# A nanobody against a bacterial ester cyclase: mutations at the Asn94 loop and the 136–139 strand

The most distinctive residue of this site is an asparagine on an exposed loop of the target. It is polar, yet in the starting model the nanobody surrounds it with a leucine, a tryptophan and a lysine, so it needs both greasy cover and hydrogen bonds. The target is an ester cyclase from bacteria, and the sequence used may be one domain of it.

Target, ester cyclase: MAGTLEIKELARKLYEDFWTEHDDAVADEIIAADFVDHHVPPEYPPGPEGLRRWAANTRGGFPDFKIKIHRIIAEAEWLACHIEFGGTHTGDFNGIAPTGQYAGAQAISIFRVSEGQFIESWEFADVPGFLEPLGMVLSPVDG

Starting nanobody: EVQLVESGGGLVQAGGSLRLSCVASGIDVRYHLMAWYRQPPGNERDWVATITGGLGILADSVKGRFTVSRDNAKNTLYLQMNSLEPEDTATYYCWDKKNDIWGQGTLVTVSS

A model of the two together, with the target as the first chain:
């Protein structure tokens, strides 16, 4: 089992090196091949490729997208991260023309770590707060 | 081959309701980001709604009046349109992001 400081360093690599500094190769280092990200849509594959595609889609709409870490809490194989993310909507995002508006939100992400890599994650974010400046609202989906 | 076919359009009086359908073939709608757009006469296409995973997202302009849904067994998307206004008059299209495929459209006309 990796030490607490080593597990916290994975979070910094994810949010600072990968997300903010655009070091896409970091995904192969810190993300397990079978990594499951429970908060992204199912059209994204598991593992590092899914993370890279999700990030590329986000950066397409928000080229200045950044993630700030507020707090990292680690215990055993678990990490909890309090983060703040955002960017300016200056690119085409999923077919939606740029609004020029800044969108940002806070989130709590929970990770499970094994052998120095993320293997599973959940995220709970203020999605309505992110969407509102863009002229967007959530709608219930009947299944 | 991927195809999307919209239906359910028609003439309706202001305040009325319509339910649009988008039947997909050649894809599994569960694993695709899908959207509704509309093109008012003489204007460009405007985004209306997106469905991705279990999440529906609406343009603010239709908040409280429209809802988006999906029937996985029928491989069909729906746009429920309530409290229709003349400004909602448009040809409505569904779109599959992954393949960049559009349907033929279904015309909605809202009379005052």
């Amino acid at each position: 089992m990796a030490g607490t400081l080593e597990i916290k360093e994975l979070a910094r690599k994810l949010y600072e090196d990968f997300w903010t500094e655009h070091d896409d190769a970091v995904a192969d280092e810190i993300i397990a091949a079978d990594f499951v990200d429970h908060h992204v849509p199912p059209e994204y594959p598991p593992g590092p490729e899914g993370l890279r595609r999700w990030a590329a889609n986000t950066r397409g709409g928000f080229p200045d997208f950044k993630i700030k870490i507020h707090r990292i809490i680690a215990e055993a194989e678990w990490l909890a991260c309090h983060i703040e993310f955002g960017g300016t909507h200056t690119g085409d995002f999923n077919g939606i023309a740029p609004t020029g508006q800044y969108a940002g939100a806070q989130a709590i992400s929970i990770f499970r770590v094994s052998e120095g890599q993320f293997i599973e994650s959940w995220e709970f974010a203020d999605v309505p707060g992110f969407l509102e400046p863009l002229g967007m609202v959530l709608s219930p989906v009947d299944g | 081959e991927v195809q999307l076919v919209e239906s359910g359009g028609g003439l309706v009086q202001a305040g009325g309701s319509l339910r649009l359908s988008c039947v997909a073939s050649g894809i599994d709608v569960r694993y695709h980001l899908m959207a509704w757009y509309r093109q008012p006469p003489g204007n460009e296409r405007d985004w209306v709604a997106t469905i991705t995973g279990g999440l529906g997202i609406l343009a603010d302009s239709v908040k409280g009046r429209f809802t988006v849904s999906r029937d996985n067994a029928k491989n069909t998307l729906y746009l429920q349109m309530n409290s229709l206004e003349p400004e909602d008059t448009a040809t409505y299209y569904c779109w599959d992001k992954k393949n960049d495929i559009w349907g033929q459209g279904t015309l909605v006309t809202v009379s005052s």

Residues are numbered sequentially along each chain, so the nanobody numbers do not follow an antibody scheme. The asparagine is the target's Asn94. The binder's Leu33 and Trp95 packed on it, and Lys97 hydrogen-bonded to it and to the target's Asn57. The binder's Tyr37 added a side-chain hydrogen bond to the backbone of the target's Gly95.

The other half of the site is a target strand, Met136 to Leu138, running on into Ser139. The binder's CDR2 lay along it: Gly56 and Leu58 made backbone-to-backbone hydrogen bonds with Ser139 and Val137, and Asp60 did the same with Gly135. Ile57 and Trp47 filled the greasy ground around Leu131, Ile96 and Met136. At the edge, the binder's Tyr31 in CDR1 packed on the target's Pro42, next to Glu43.

Everything below, shapes and binding effects alike, came out of a calculation; nothing was tested at the bench. Each mutant is compared with the baseline, meaning the best design up to that point.

## Tryptophan in place of Leu58

The mutant with tryptophan in place of Leu58 was a far poorer predicted binder than the baseline, which stayed as it was. Leu58 sits in CDR2, where its backbone paired with the target's Val137 and its side chain packed on Val137 and Ser139. With tryptophan there, the model could not settle on a dependable placement of the nanobody, so no new contacts can be read. A likely reason is size: the indole is much bulkier than the leucine side chain that lay against the strand.

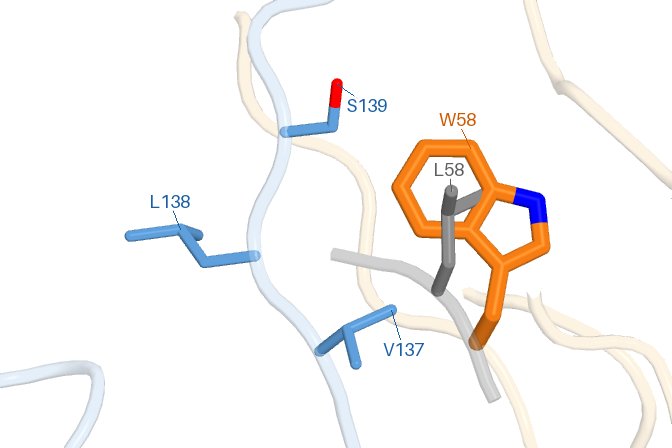
Leu58 (gray) and its tryptophan replacement (orange), with the target's Val137, Leu138 and Ser139 in blue. Only one of the repeated predictions is pictured each time, with dashes for its possible hydrogen bonds; a bond that most other predictions lack is treated as absent in the text.

## Valine in place of Leu55

With valine in place of Leu55, the mutant came out far behind in the prediction, and the baseline was kept. Leu55 is also in CDR2, and its side chain packed on the target's Leu138, a greasy pairing at the end of the strand. Valine is just as greasy but shorter, and the model no longer gave a trustworthy pose. The lost reach may have mattered, though such a small trim hardly explains so large a drop by itself.

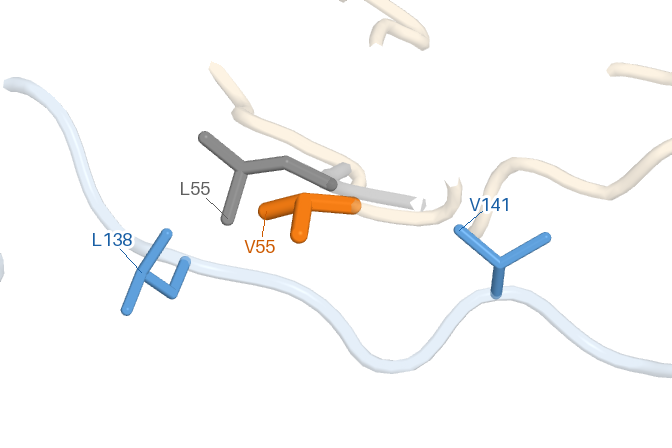
Leu55 and its valine replacement, with the target's Leu138 and Val141.

## Arginine in place of His32

The mutant carrying arginine in place of His32 was much less likely to bind, by the model, and was not carried forward. His32, in CDR1, had only a light contact with the target's Glu43. A positive charge near a glutamate would often be expected to help, but here the predicted complex lost its definition. The contacts do not say why; they show only that opposite charges close together were not enough.

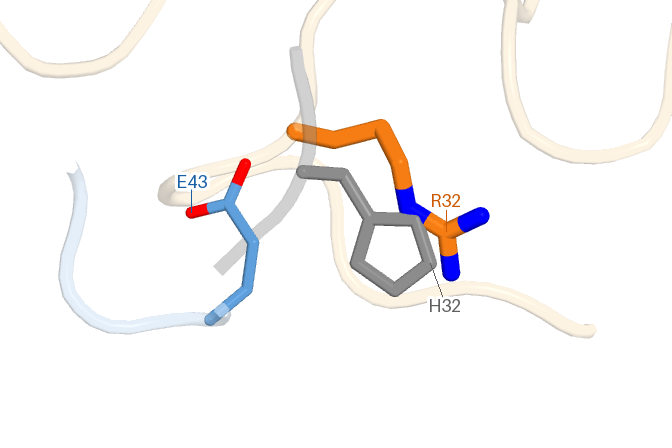
His32 and its arginine replacement, with the target's Glu43.

## Arginine in place of Thr52

Arginine in place of Thr52 gave a far poorer predicted binder, so the baseline again stood. Thr52 is a small CDR2 residue that just grazed the target's Pro41 and Glu43. The mutation put a long, charged side chain where a short one had been, and the model found no arrangement it could support. Bulk is a plausible cause, since the threonine lay close to the target without needing much room. As at position 32, the nearby glutamate did not rescue the arginine.

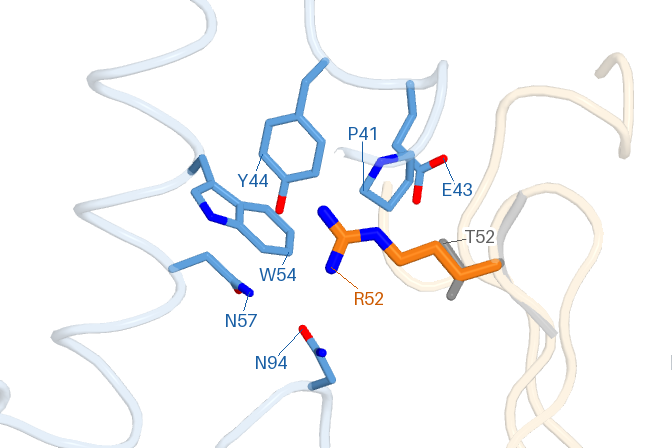
Thr52 and its arginine replacement, the mutant laid onto the earlier design's pose, with the target's Pro41, Glu43, Tyr44, Trp54, Asn57 and Asn94.

## Asparagine in place of Gly56

The mutant with asparagine in place of Gly56 was a better predicted binder than the baseline, and it became the new baseline. Position 56 lies in CDR2 opposite the target's Ser139, and the backbone-to-backbone hydrogen bond between the two was present both before and after.

The gain is not obvious from the contacts. Tyr31 of the binder now packed on the target's Glu43, but Leu55 let go of Leu138, Ser69 of Asp142 and Trp95 of Asn94. On paper that is more lost than won. Asparagine is less flexible than glycine, which might have steadied the loop, but the model's contacts do not show this.

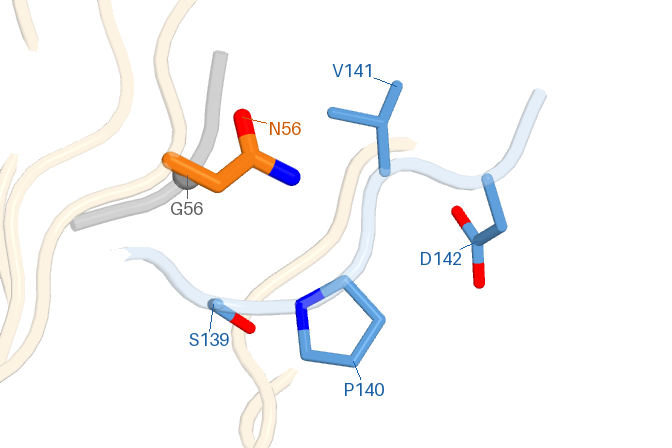
Gly56 and its asparagine replacement, with the target's Ser139, Pro140, Val141 and Asp142.

## Leucine in place of Asn56

Leucine in place of the newly adopted Asn56 made a mutant that fell far behind in the prediction, and Asn56 was retained. In the baseline, the backbone of Asn56 held the target's Ser139. Leucine has a backbone able to do the same, yet no reliable pose came back. The side chain is therefore the likely source of the trouble: leucine is similar in size to asparagine but has none of its polarity, and the target offers a serine and an aspartate nearby.

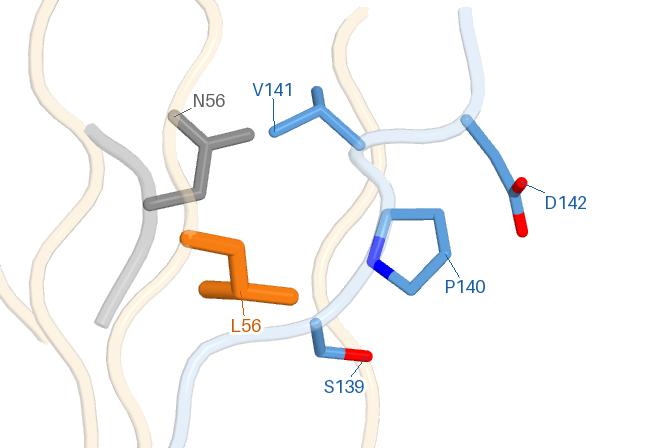
Asn56 and its leucine replacement, with the target's Ser139, Pro140, Val141 and Asp142.

## Asparagine in place of Leu33

The mutant with asparagine in place of Leu33 was a poorer predicted binder, though it did not collapse, and the baseline was unchanged. Leu33, in CDR1, packed on the target's Asn94. The new asparagine made only glancing contact with Glu43, Asn57 and Asn94. The effects spread, too: Tyr31 came off Pro42, and Lys97 lost its hydrogen bond to Asn57. The likely reason is that a polar side chain gave up leucine's greasy cover without making a hydrogen bond in return.

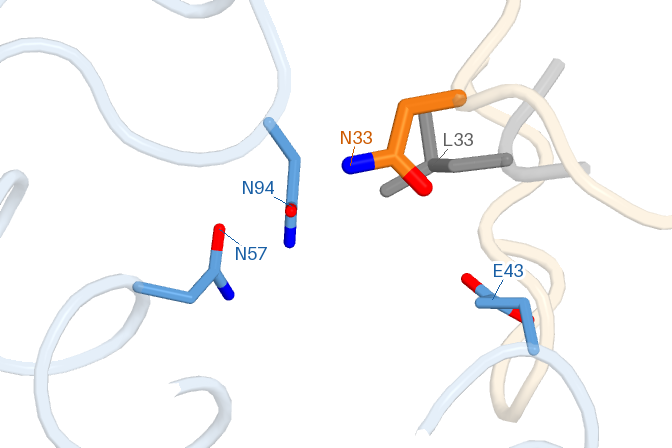
Leu33 and its asparagine replacement, with the target's Glu43, Asn57 and Asn94.

## Tyrosine in place of Leu55

Tyrosine in place of Leu55 left the mutant about level with the baseline in the prediction, and it was not adopted. Since the change to Asn56, Leu55 had been packing on the target's Val127. Tyrosine kept that contact and added Leu138, and Trp95 and Lys97 both gained packing on Asn94. Against this, Tyr31 lost its contact with Glu43. The broad, mostly greasy ring of tyrosine probably suits the two aliphatic target residues, but the extra contact brought no predicted benefit overall.

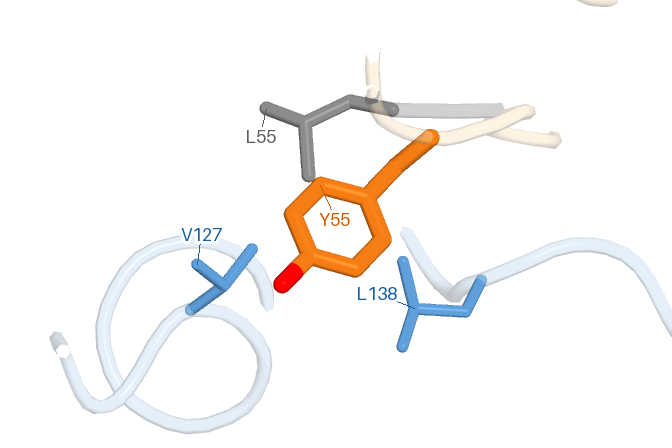
Leu55 and its tyrosine replacement, with the target's Val127 and Leu138.

## Proline in place of Gly53

The mutant with proline in place of Gly53 came out roughly even with the baseline, which was kept. Gly53 is in the CDR2 turn and had only brushed the target's Pro41 and Pro42. Proline packed properly on Pro41 and Glu43, while Tyr31, in neighboring CDR1, lost its packing on Glu43. One contact with the glutamate seems to have been traded for another, which would fit the flat result. The turn evidently accepted a rigid residue here, at least in the model.

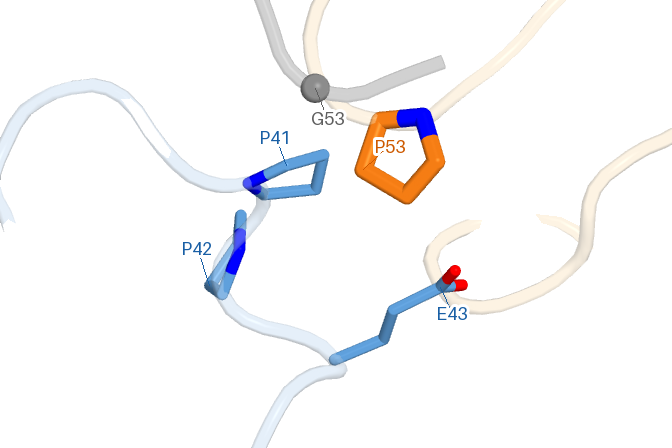
Gly53 and its proline replacement, with the target's Pro41, Pro42 and Glu43.

## Serine in place of Asn56

Serine in place of Asn56 produced a mutant much less likely to bind, by the model, and the baseline kept its asparagine. Serine is polar, as asparagine is, but smaller and without the amide group. The backbone link to the target's Ser139 could no longer be relied on, because the model had no firm pose to offer. Together with the leucine result, this suggests that neither similar size nor polarity alone was enough at this position.

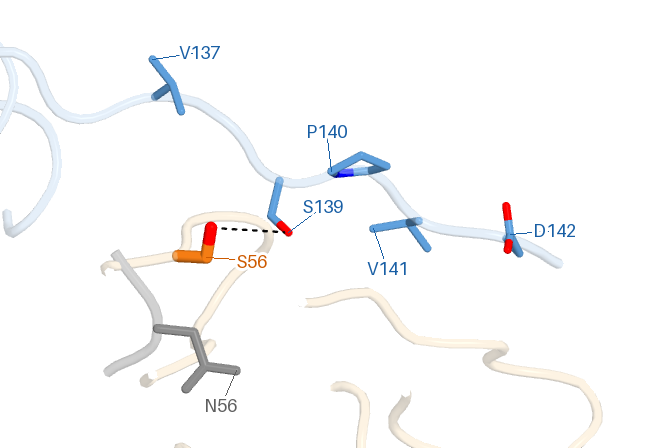
Asn56 and its serine replacement, with the target's Val137, Ser139, Pro140, Val141 and Asp142.

## Arginine in place of Asn56

With arginine in place of Asn56, the mutant was a far poorer predicted binder, and the mutation was dropped. Arginine is polar and can form hydrogen bonds, and the target's Asp142 is close enough to suggest a salt bridge. None could be read from the prediction, which lost the complex altogether. The side chain is much longer than asparagine's, so crowding against the target is a reasonable guess.

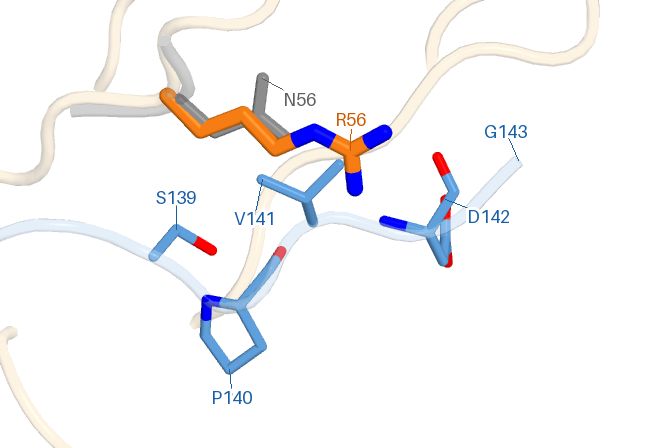
Asn56 and its arginine replacement, the mutant laid onto the earlier design's pose, with the target's Ser139, Pro140, Val141, Asp142 and Gly143.

## Asparagine in place of Leu58

Asparagine in place of Leu58 put the mutant far behind in the prediction, so leucine stayed. This position still paired by its backbone with the target's Val137 and packed on Val137 and Ser139. Asparagine is close to leucine in size, so bulk is an unlikely culprit. Its polar amide would instead have had to sit against the greasy valine, a poor match, and the model gave no dependable pose.

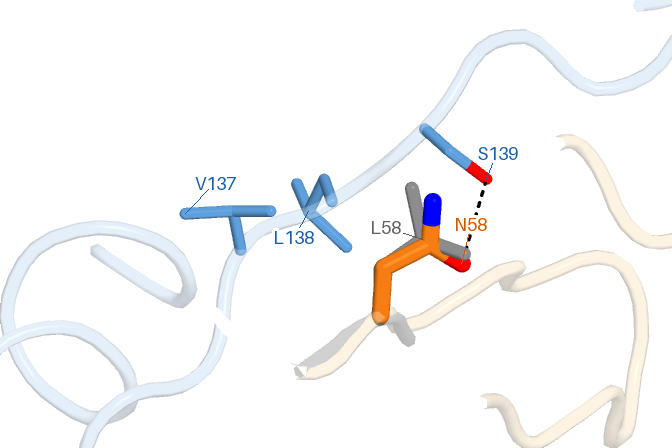
Leu58 and its asparagine replacement, with the target's Val137, Leu138 and Ser139.

## Proline in place of Thr50

The mutant with proline in place of Thr50 was much less likely to bind, by the model, and the baseline did not change. Thr50 opens CDR2 and touched the target's Asn94 and Ile96 only lightly, so little direct contact was at stake. Proline, however, stiffens the chain and has no backbone N–H to give to a hydrogen bond. The damage may therefore have been to the shape of the nanobody itself. Gly53 had taken the same residue without harm, so the effect depended on the place.

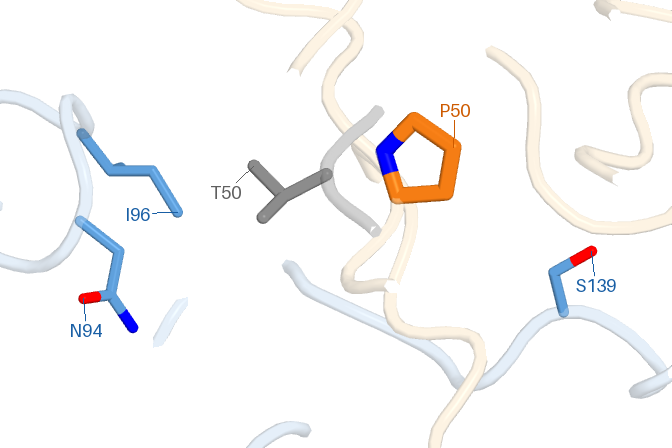
Thr50 and its proline replacement, the mutant laid onto the earlier design's pose, with the target's Asn94, Ile96 and Ser139.

## Phenylalanine in place of Leu33

Phenylalanine in place of Leu33 gave a poorer predicted binder, and leucine was kept. The new ring still packed on the target's Asn94, just as the leucine had, so the central contact survived. What went missing was next door, where Tyr31 no longer packed on Glu43. Phenylalanine is larger, and it may have nudged its neighbor aside. Greasy character alone, then, did not make a side chain equal to leucine here.

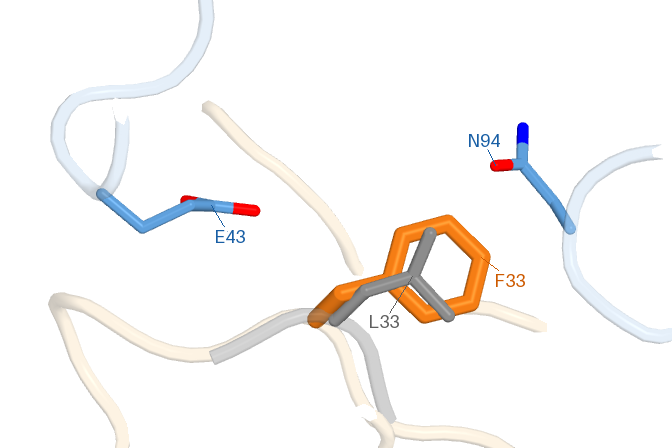
Leu33 and its phenylalanine replacement, with the target's Glu43 and Asn94.

## Phenylalanine in place of Leu58

The mutant with phenylalanine in place of Leu58 came out far behind in the prediction and was set aside. The leucine's packing on the target's Val137 and Ser139 could not be traced in the mutant, as the pose was not trustworthy. Phenylalanine is as greasy as leucine, so polarity cannot be blamed. Its wider, flat ring is the more likely problem, in line with the tryptophan result.

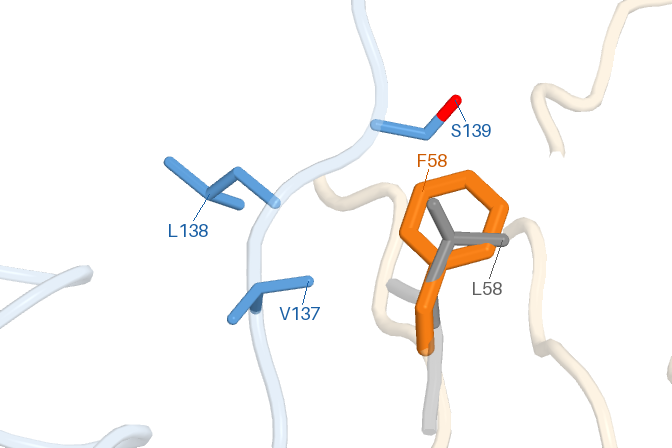
Leu58 and its phenylalanine replacement, the mutant laid onto the earlier design's pose, with the target's Val137, Leu138 and Ser139.

## Tyrosine in place of Leu58

Tyrosine in place of Leu58 was also a far poorer predicted binder, and the baseline held. The ring is as wide as phenylalanine's and carries a hydroxyl besides. That group could in principle have bonded to the target's Ser139, but the model reached no settled complex in which to see it. Ring size remains the simplest explanation.

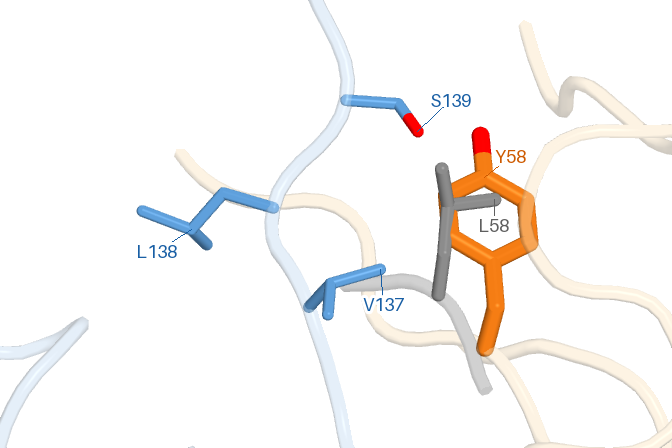
Leu58 and its tyrosine replacement, with the target's Val137, Leu138 and Ser139.

## Tyrosine in place of Arg30

The mutant with tyrosine in place of Arg30 was a far better predicted binder, and it became the new baseline. Arg30, in CDR1, had barely reached the target's Pro42. Tyrosine packed on that proline, and Trp95 and Lys97 regained their packing on Asn94. Tyr31 lost its contact with Glu43. An aromatic ring commonly stacks well on proline, whereas arginine's charge had no partner among its listed contacts, and this probably accounts for part of the gain.

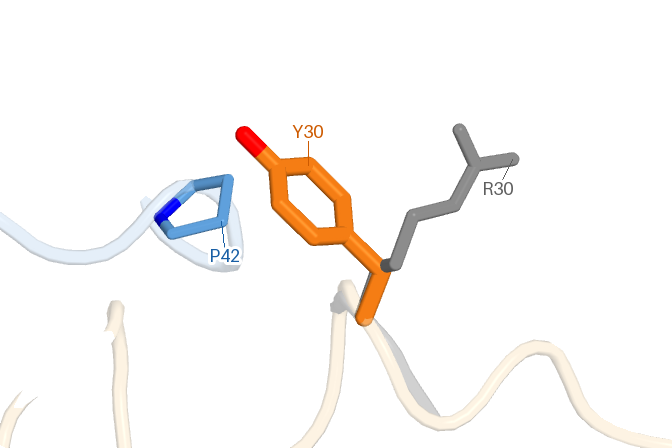
Arg30 and its tyrosine replacement, with the target's Pro42.

## Arginine in place of Leu33

With arginine in place of Leu33, the mutant was a far poorer predicted binder, and the baseline stayed. Leu33 packed on the target's Asn94, and its backbone hydrogen-bonded to Glu43. With arginine, neither contact could be confirmed, since no convincing pose emerged. A long charged side chain probably could not replace compact greasy cover, even with a glutamate beside it.

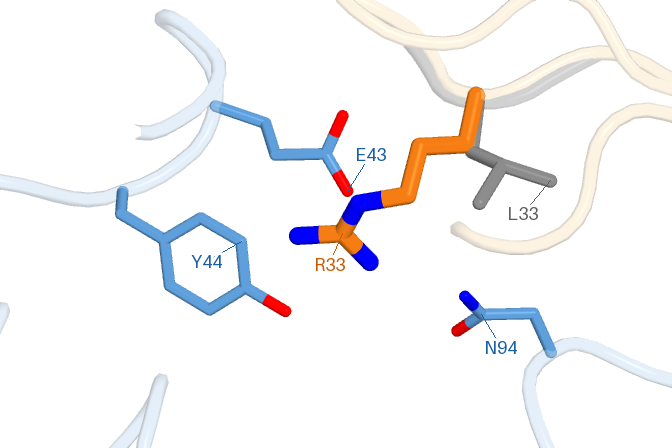
Leu33 and its arginine replacement, the mutant laid onto the earlier design's pose, with the target's Glu43, Tyr44 and Asn94.

## The best design

The best design overall carried two mutations, asparagine in place of Gly56 and tyrosine in place of Arg30. It was a far better predicted binder than the starting nanobody, and the model was confident of its interface.

Best nanobody: EVQLVESGGGLVQAGGSLRLSCVASGIDVYYHLMAWYRQPPGNERDWVATITGGLNILADSVKGRFTVSRDNAKNTLYLQMNSLEPEDTATYYCWDKKNDIWGQGTLVTVSS

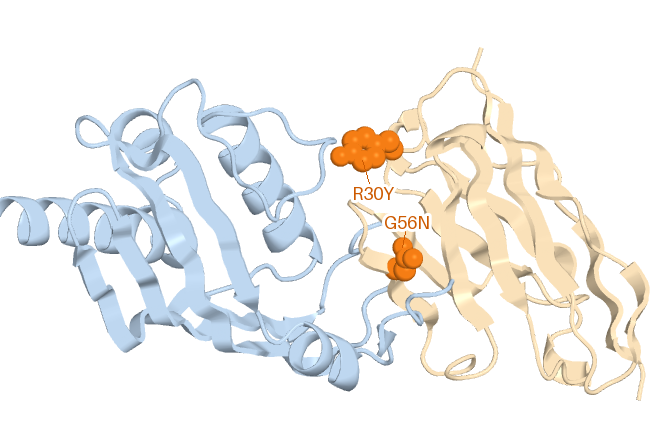
The whole complex, with the target in pale blue, the nanobody in pale orange, and the side chains that differ from the start as orange spheres.

## What this target wants from a binder

The predictions favored a nanobody that lays CDR2 along the target's 136–139 strand and closes CDR1 and CDR3 over Pro42 and Asn94.

Position 58 was the strictest. It called for leucine, a compact greasy side chain against Val137; the aromatic residues and asparagine all fell far behind. Position 56 favored asparagine over glycine, and leucine, serine and arginine each failed in its place. The reason for that preference remains unclear, because the backbone bond to Ser139 was there with glycine too.

Position 33 also favored leucine, as cover for Asn94. Phenylalanine and asparagine were poorer, and arginine was much worse. Position 30 favored an aromatic residue on Pro42, where tyrosine clearly outdid arginine. Position 55 needed a side chain with reach: leucine and tyrosine scored alike, while valine did badly, although valine was tried before Asn56 was in place. Gly53 could become proline at no predicted cost, but Thr50 could not.

The plainest thing to avoid was new arginine. It was strongly disfavored at 32, 33, 52 and 56, despite the target's Glu43 and Asp142 nearby. Other contacts, from Tyr37, Trp47, Ile57, Asp60, Trp95 and Lys97, were never mutated. They look worth keeping because they persist in the best model, but their importance was not tested even by calculation.